# Side-chain replacements in a nanobody against an EfeO-type cupredoxin-like domain

A protein surface that mixes nonpolar side chains with charges of both signs poses a double problem: a binder must cover the nonpolar parts while leaving each charged group either a partner or access to water. The site considered here, formed by strands and loops of a bacterial EfeO-type cupredoxin-like domain-containing protein, is such a surface. The binder is a nanobody (VHH).

Target sequence: MFKLLVPLLFIALQAHAADNEIQLVIRDHRFSPAEVRVPAGQKIKLQIHNQDATPEEFESHELNREKVIPGGAKATIYIGPLKAGRYPFFGEFNEKTARGVVIAE

Starting nanobody: QWQLVESGGGLVQAGGSLRLSCTASGFIFSEVYLGWYRQTAGNEREWVAFIYKDGEIRYADSVKGRFTISRDNAKNTVYLQMNSLKPEDTAVYYCAALEIKNRFFRRYWGQGTPVTVSS

The predicted pose of the binder on its target:
């Protein structure tokens, strides 16, 4: 009985730990992860760490967000509650590589 | 012509305090982002603190709770109040300005002010 509860608890913790706070990294002029899945209808905290020496931006028309993140800096962006859908974002200084999408479902 | 002038560095004992100042000229102060970086020999500059045009503030984890950044727009000056200093805070501290125009940016650095924290 205890062995079955431990596996279920880890799976549930993994899923719920990612729901309301998301870590996003900028490195080599790219966002990681490039696909960010969030629950629809909830306020989400994006924590962004720019690991490049140069500034970057988190920009999204669909999310109505525009935030400069200096080289080496961390920033927090709140999004949502979102309707189910896809919400593209990009880095204005490196649009060809620094791209991603928030998927609310 | 732009200028960033830091002051307030020096030698201080661990647990002590220093206040750094940076006066900016040649910028439209409301249109630049301001912050502090620090550098030890042989390493890249490390971000310390940043203050956005709207007054939002961010700190590196290593200084959060001990350092306070502020700005005085009337004096075109940004400050770094450093409390509870540790030997690990020993570095040259640089004022930084970031100017953004569309898809382009320019970074500007002061000459740096040395801070030594003795154990």
């Amino acid at each position: 009985m205890f062995k079955l509860l431990v596996p279920l608890l880890f799976i549930a913790l993994q899923a719920h730990a990612a729901d309301n706070e998301i870590q996003l990294v900028i490195r080599d002029h790219r966002f990681s992860p490039a696909e960010v899945r969030v629950p629809a209808g909830q306020k989400i905290k994006l924590q962004i760490h720019n690991q490049d020496a140069t500034p970057e931006e988190f920009e999204s028309h669909e999310l109505n967000r525009e935030k400069v993140i200096p080289g080496g800096a961390k920033a927090t962006i709140y999004i949502g509650p979102l309707k189910a859908g896809r919400y593209p974002f990009f880095g204005e200084f490196n649009e060809k590589t620094a791209r991603g999408v928030v998927i609310a479902e | 012509q732009w200028q960033l002038v830091e002051s307030g560095g020096g030698l201080v004992q661990a647990g002590g305090s220093l206040r750094l100042s940076c006066t900016a000229s040649g910028f439209i102060f409301s249109e630049v982002y301001l912050g502090w970086y620090r550098q030890t020999a042989g390493n890249e500059r490390e971000w310390v603190a940043f203050i956005y045009k709207d007054g939002e503030i961010r700190y590196a984890d290593s200084v959060k709770g001990r350092f306070t950044i502020s700005r005085d727009n009337a004096k075109n000056t940004v400050y770094l109040q450093m409390n509870s200093l540790k030997p690990e805070d020993t570095a040259v501290y640089y004022c930084a300005a970031l100017e953004i125009k569309n898809r382009f940016f320019r970074r500007y650095w002061g000459q740096g002010t040395p801070v030594t924290v003795s154990s």

Numbering is sequential along each chain and follows no antibody scheme. All structures, and all judgments of whether a replacement strengthens, weakens or maintains binding, are computed rather than measured. Each step is made on the best design so far and compared with it.

## CDR3 and the neighboring CDR2 strand

Step 1, Phe105Pro in CDR3, is strongly disfavored by the calculation. In the starting design, the phenyl ring lies against target Thr54, Pro55 and Phe93, whereas the variant cannot be placed reliably on the target. Proline removes the aromatic surface and constrains the backbone, and either effect could be responsible.

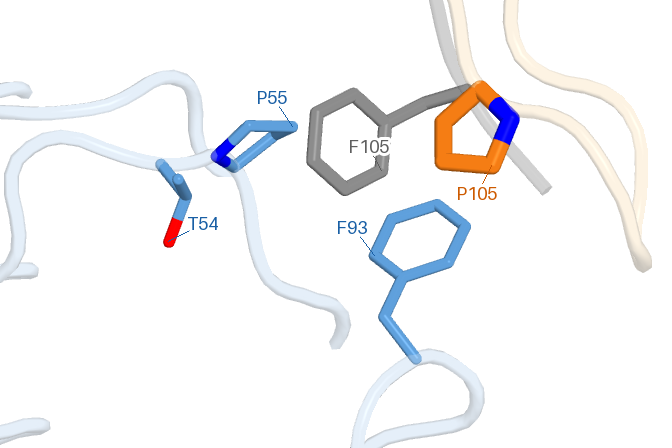
Phe105Pro overlaid on the earlier pose, with the old side chain gray, the new one orange, and target Thr54, Pro55 and Phe93 blue. The close-ups each come from a single predicted structure, whose polar contacts are dashed; some don't hold up in repeat predictions, and the text doesn't count them.

In step 2, Phe50Pro + Ile100Leu, the modelled interface deteriorates sharply. Phe50 in CDR2 originally covers target Pro70, and Ile100 in CDR3 touches target Val68 and Phe93. No dependable binding geometry remains. Proline may disturb the strand carrying position 50, and leucine branches differently from isoleucine, but their effects cannot be separated.

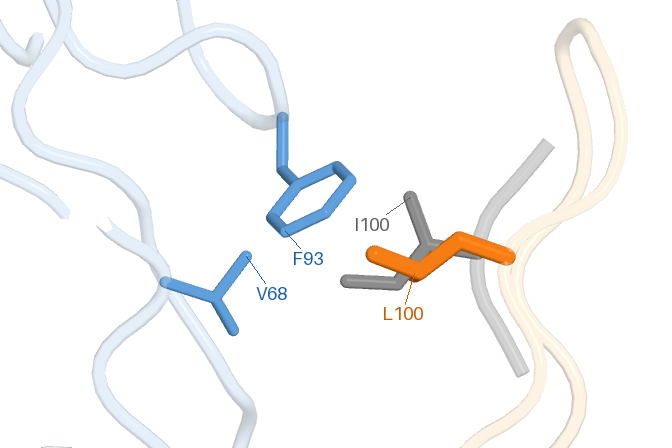
Ile100Leu superposed on the earlier pose, with target Val68 and Phe93.

Step 3, Arg103Lys + Arg107Glu in CDR3, is strongly favored and becomes the best design so far. Lys103 keeps the arginine's contact with target Glu92 and adds a salt bridge to target Glu95. Position 107 exchanges a hydrogen bond to the backbone of target Ala53 for packing against Pro55, and framework Tyr37 gains packing against target Gly71. The shorter lysine may position its charge better beside the acidic loop, although either replacement could account for the gain.

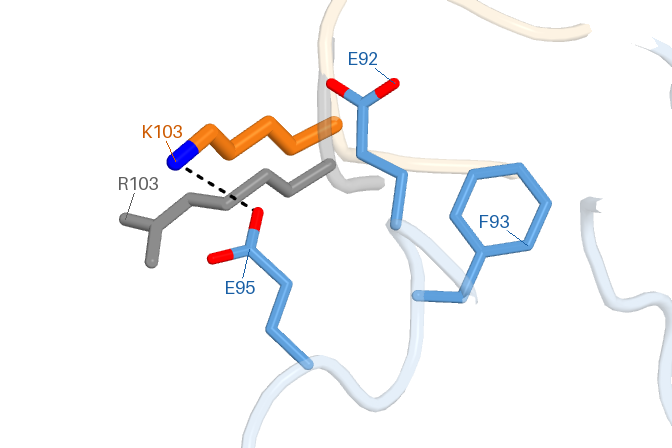
Arg103Lys with target Glu92, Phe93 and Glu95.

With Ile100Tyr + Glu107Phe, step 4 is heavily disfavored. Ile100 had bridged target Val68 and Phe93, and Glu107 had rested against target Pro55; with aromatic rings at both positions, the nanobody's placement becomes uncertain. Crowding is a possible cause, since both side chains grow.

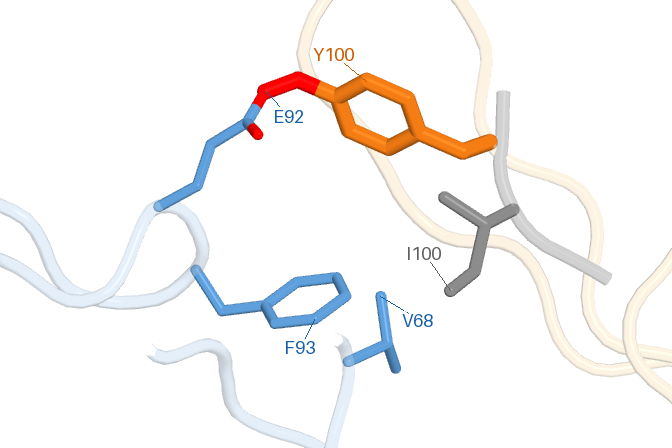
Ile100Tyr with target Val68, Glu92 and Phe93.

Step 5 introduces Ile57Ala + Phe104Lys + Phe105Tyr, and the modelled interface improves, so all three are carried forward. Position 57 in CDR2 has no persistent target contact with either side chain, and position 104 in CDR3 only grazes target Phe93 before and after. Tyr105 retains target Pro55 and Phe93 but loses Thr54, and the packing of binder Tyr37 against target Gly71 lapses. These contacts do not explain the improvement.

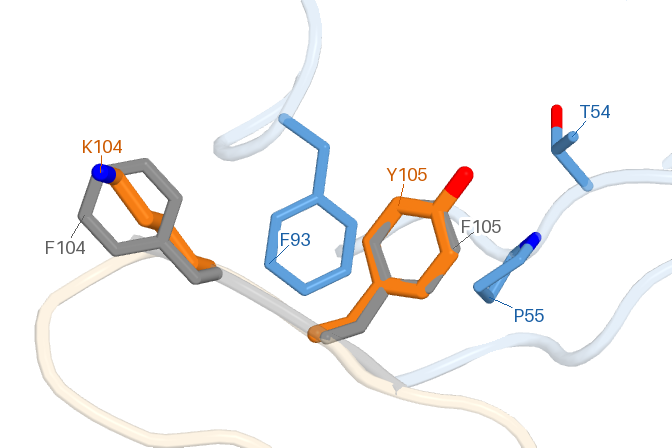
Phe105Tyr and Phe104Lys with target Thr54, Pro55 and Phe93.

## Around the target's prolines

Step 6, Phe50Leu + Leu98Tyr + Tyr105Ala, makes the modelled interface deteriorate greatly. All three binder positions had covered a target proline: Phe50 lay on Pro70, while Leu98 and Tyr105 in CDR3 shared Pro55, with Tyr105 also reaching Phe93. The calculation finds no trustworthy arrangement for the variant. Aromatic faces generally pack well against proline rings, so losing two of them may be costly, as may the added bulk at position 98.

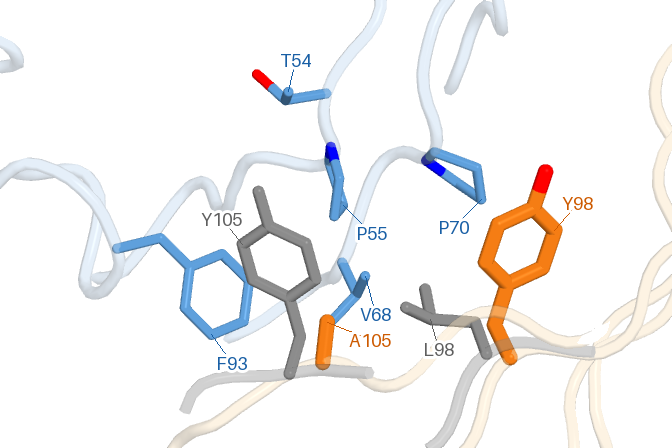
Tyr105Ala and Leu98Tyr with target Thr54, Pro55, Val68, Pro70 and Phe93.

Phe50Trp, in step 7, leaves the calculated outcome essentially unchanged and is not retained. The indole covers target Pro70 as the phenyl ring did. Binder Tyr37 regains its packing against target Gly71, and binder Arg58 no longer sits close to the like charge of target Lys67. Position 50 appears to accept a larger aromatic ring without profiting from it.

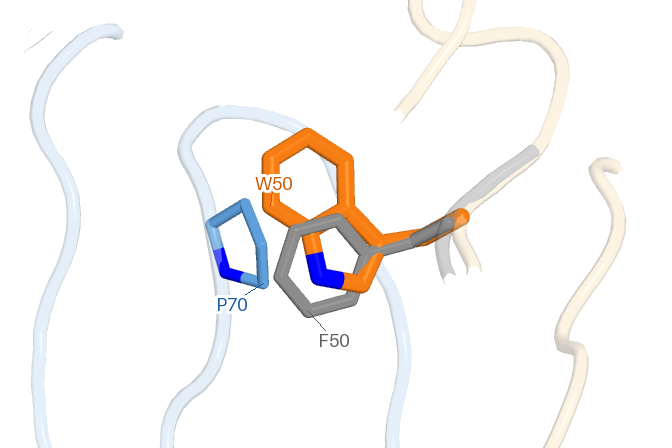
Phe50Trp with target Pro70.

Step 8, Arg58Gly + Tyr105Trp + Glu107Leu, is about neutral in the calculation and is set aside. Glycine at CDR2 position 58 removes the positive charge near target Lys67 but offers no lasting contact. Trp105 reaches target Thr54 as well as Pro55 and Phe93, while Leu107 loses the glutamate's contact with Pro55. Gains and losses may cancel, or each may be small.

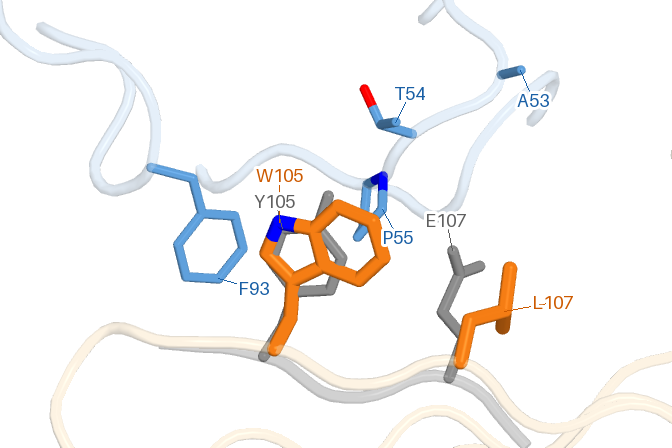
Tyr105Trp and Glu107Leu with target Ala53, Thr54, Pro55 and Phe93.

## Target Lys67, Val68 and the acidic loop

In step 9, Tyr52Arg + Glu56Arg + Tyr105Phe is strongly disfavored. In the best design so far, Tyr52 of CDR2 lies against target Lys67 and Val68 and hydrogen-bonds to the Val68 backbone, while Glu56 forms a salt bridge with Lys67. Tyr105 covers target Pro55 and Phe93. The variant has no well-defined bound position. Repulsion between the two arginines and Lys67 is a plausible cause, particularly as earlier designs accommodate Phe105.

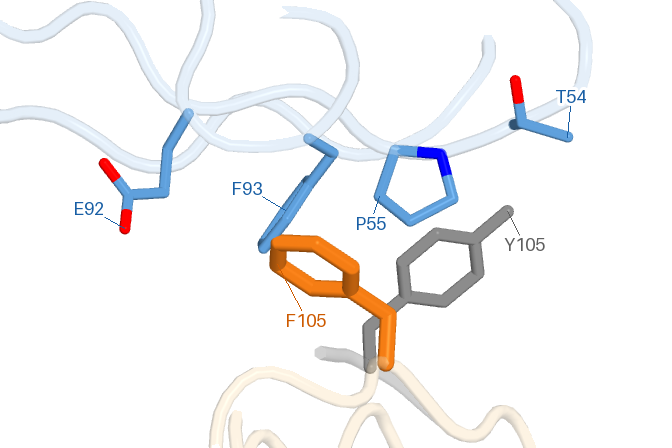
Tyr105Phe overlaid on the earlier pose, with target Thr54, Pro55, Glu92 and Phe93.

Step 10 combines Leu98Lys + Ile100Val + Lys103Tyr, and the modelled interface deteriorates severely. These CDR3 positions had contacted the target at Pro55, at Val68 and Phe93, and at Glu92, respectively. The new complex is too uncertain for its contacts to be read. The replacements put a charge at a nonpolar contact, shorten a bridging side chain and remove a positive charge beside the acidic loop, any of which could contribute.

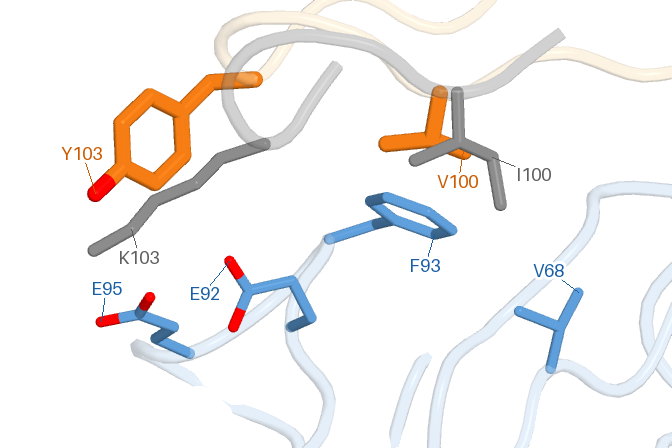
Lys103Tyr and Ile100Val superposed on the earlier pose, with target Val68, Glu92, Phe93 and Glu95.

Step 11, Arg58Leu alone, is favored by the calculation and is carried forward. The arginine had stood near the positive charge of target Lys67, whereas leucine packs against target Ala75. Framework Trp47 loses its contact with target Lys74, evidently at an acceptable cost. The gain probably reflects the new nonpolar contact together with relief of repulsion, since steps 7 and 8 also end the close approach of the charges without a net benefit.

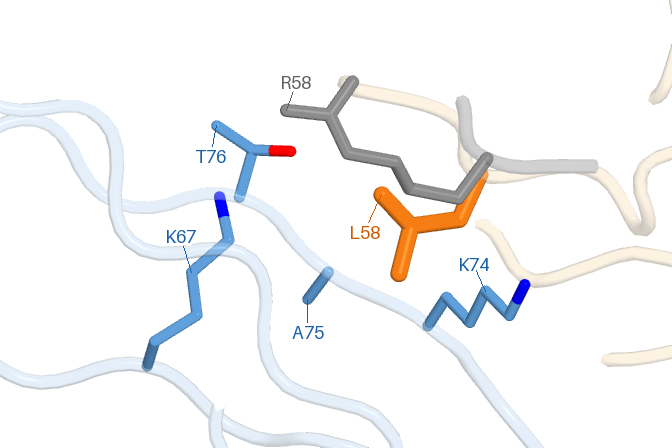
Arg58Leu with target Lys67, Lys74, Ala75 and Thr76.

Under Tyr33Leu + Tyr52Gln + Leu58Trp, in step 12, the modelled interface deteriorates. Leu33 in CDR1 still touches target Val68. Gln52 preserves the hydrogen bond to the Val68 backbone but loses the tyrosine's packing against Lys67 and Val68. Trp58 extends beyond target Ala75 to Val68 and Ile69, and binder Trp47 regains target Lys74. The added contacts may fail to make up for the lost tyrosine rings, although no replacement is tested alone.

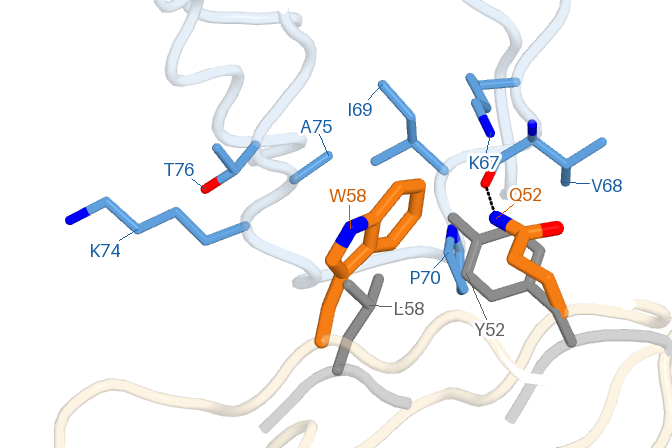
Leu58Trp and Tyr52Gln with target Lys67, Val68, Ile69, Pro70, Lys74, Ala75 and Thr76.

## The nonpolar center and its rim

Step 13, Ile100Phe + Tyr105Phe, is disfavored by a wide margin. Phe100 keeps target Phe93 but contacts Glu92 in place of Val68. Phe105 adds target Thr54 to Pro55 and Phe93, reproducing its contacts in the starting design. Suspicion therefore falls mainly on position 100, where the ring no longer links Val68 with Phe93, though a cost from losing the tyrosine hydroxyl is not excluded.

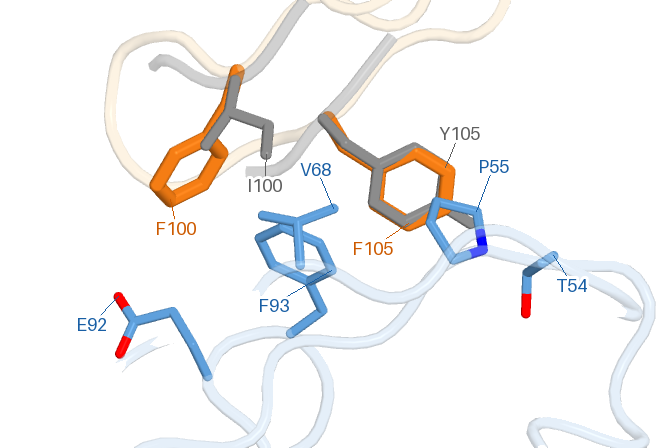
Tyr105Phe and Ile100Phe with target Thr54, Pro55, Val68, Glu92 and Phe93.

In step 14, Phe50Leu + Tyr105Met, the modelled interface deteriorates markedly. Leu50 still touches target Pro70, and Met105 still touches target Pro55 and Phe93, but binder Leu98 loses its contact with Pro55. The result suggests that aliphatic side chains can reach the same partners without replacing the broad, rigid face of an aromatic ring, at one or both positions.

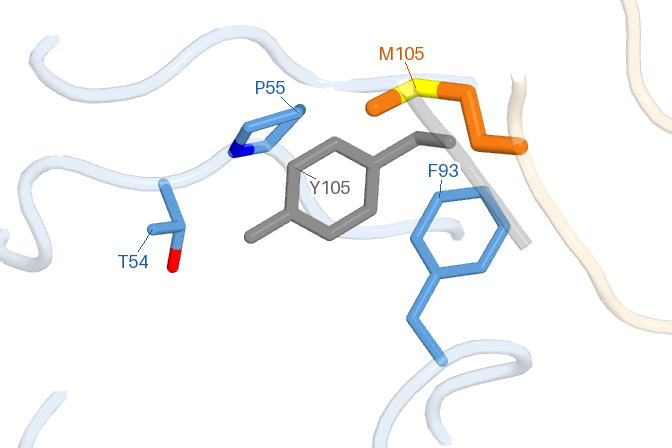
Tyr105Met with target Thr54, Pro55 and Phe93.

Step 15, Glu56Pro + Leu58Gln + Lys104Gly, is strongly disfavored. Pro56 forfeits the salt bridge with target Lys67 and makes no stable contact in return. Gln58 stays against target Ala75, and position 104 remains marginal to target Phe93. Elsewhere, binder Trp47 regains target Lys74, while binder Lys103 and Glu107 lose their packing against target Glu92 and Pro55, respectively. The missing salt bridge is a likely contributor, and glycine may also loosen CDR3.

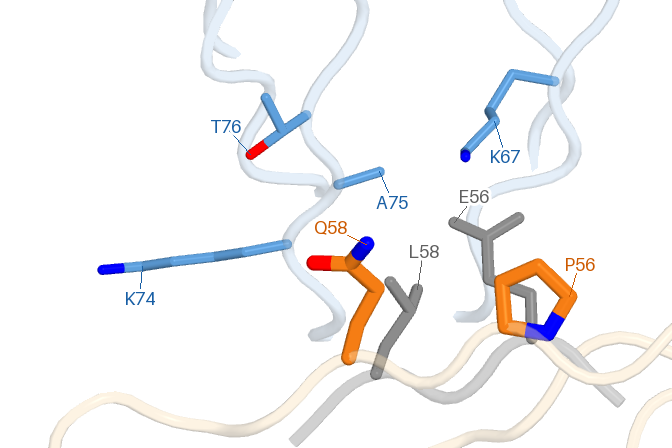
Leu58Gln and Glu56Pro with target Lys67, Lys74, Ala75 and Thr76.

Tyr105Trp on its own, in step 16, is neither favored nor disfavored, and tyrosine stays. The indole keeps target Pro55 and Phe93 and adds Thr54, while binder Glu107 loses its contact with Pro55. As at position 50, a larger ring seems to be tolerated without net advantage.

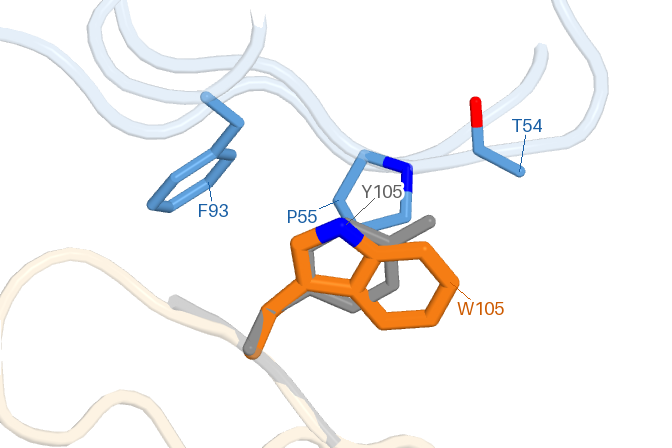
Tyr105Trp with target Thr54, Pro55 and Phe93.

## The whole interface

The best design overall is that of step 11, which differs from the start by Ile57Ala + Arg58Leu + Arg103Lys + Phe104Lys + Phe105Tyr + Arg107Glu. The calculation strongly favors it over the starting nanobody, and its interface is predicted with confidence.

Final nanobody: QWQLVESGGGLVQAGGSLRLSCTASGFIFSEVYLGWYRQTAGNEREWVAFIYKDGEALYADSVKGRFTISRDNAKNTVYLQMNSLKPEDTAVYYCAALEIKNKKYREYWGQGTPVTVSS

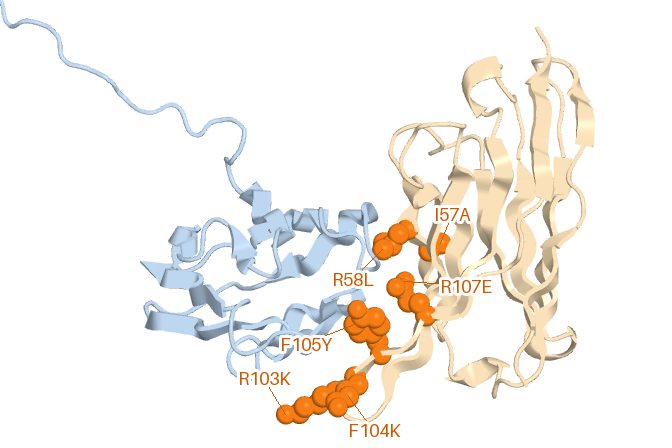
The final complex, with the target pale blue, the binder pale orange and the side chains that differ from the start as orange spheres.

The predictions favor a binder that covers the target's nonpolar center with aromatic and branched side chains. Binder position 50 accepts phenylalanine or tryptophan over target Pro70, and position 105 accepts tyrosine, tryptophan or, in earlier designs, phenylalanine over target Pro55 and Phe93. Every favored design keeps Tyr33 and Tyr52 against target Val68, Leu98 against Pro55, and Ile100 across Val68 and Phe93. Leucine at position 58, facing target Ala75, is the only replacement favored in isolation.

At the rim, the predictions favor complementary charges: binder Glu56 with target Lys67, and binder Lys103 with target Glu95. The framework also takes part through residues that are never varied, with Asp61 paired to target Lys74, Tyr37 hydrogen-bonded to the backbone of target Gly71, and Trp47 against target Gly72 and Ala73.

The predictions disfavor proline at position 105 and positive charge near target Lys67. On the less direct evidence of combined replacements, they also argue against proline at position 50 or 56, loss of the aromatic rings at positions 50, 52 and 105, and changes to Leu98 or Ile100.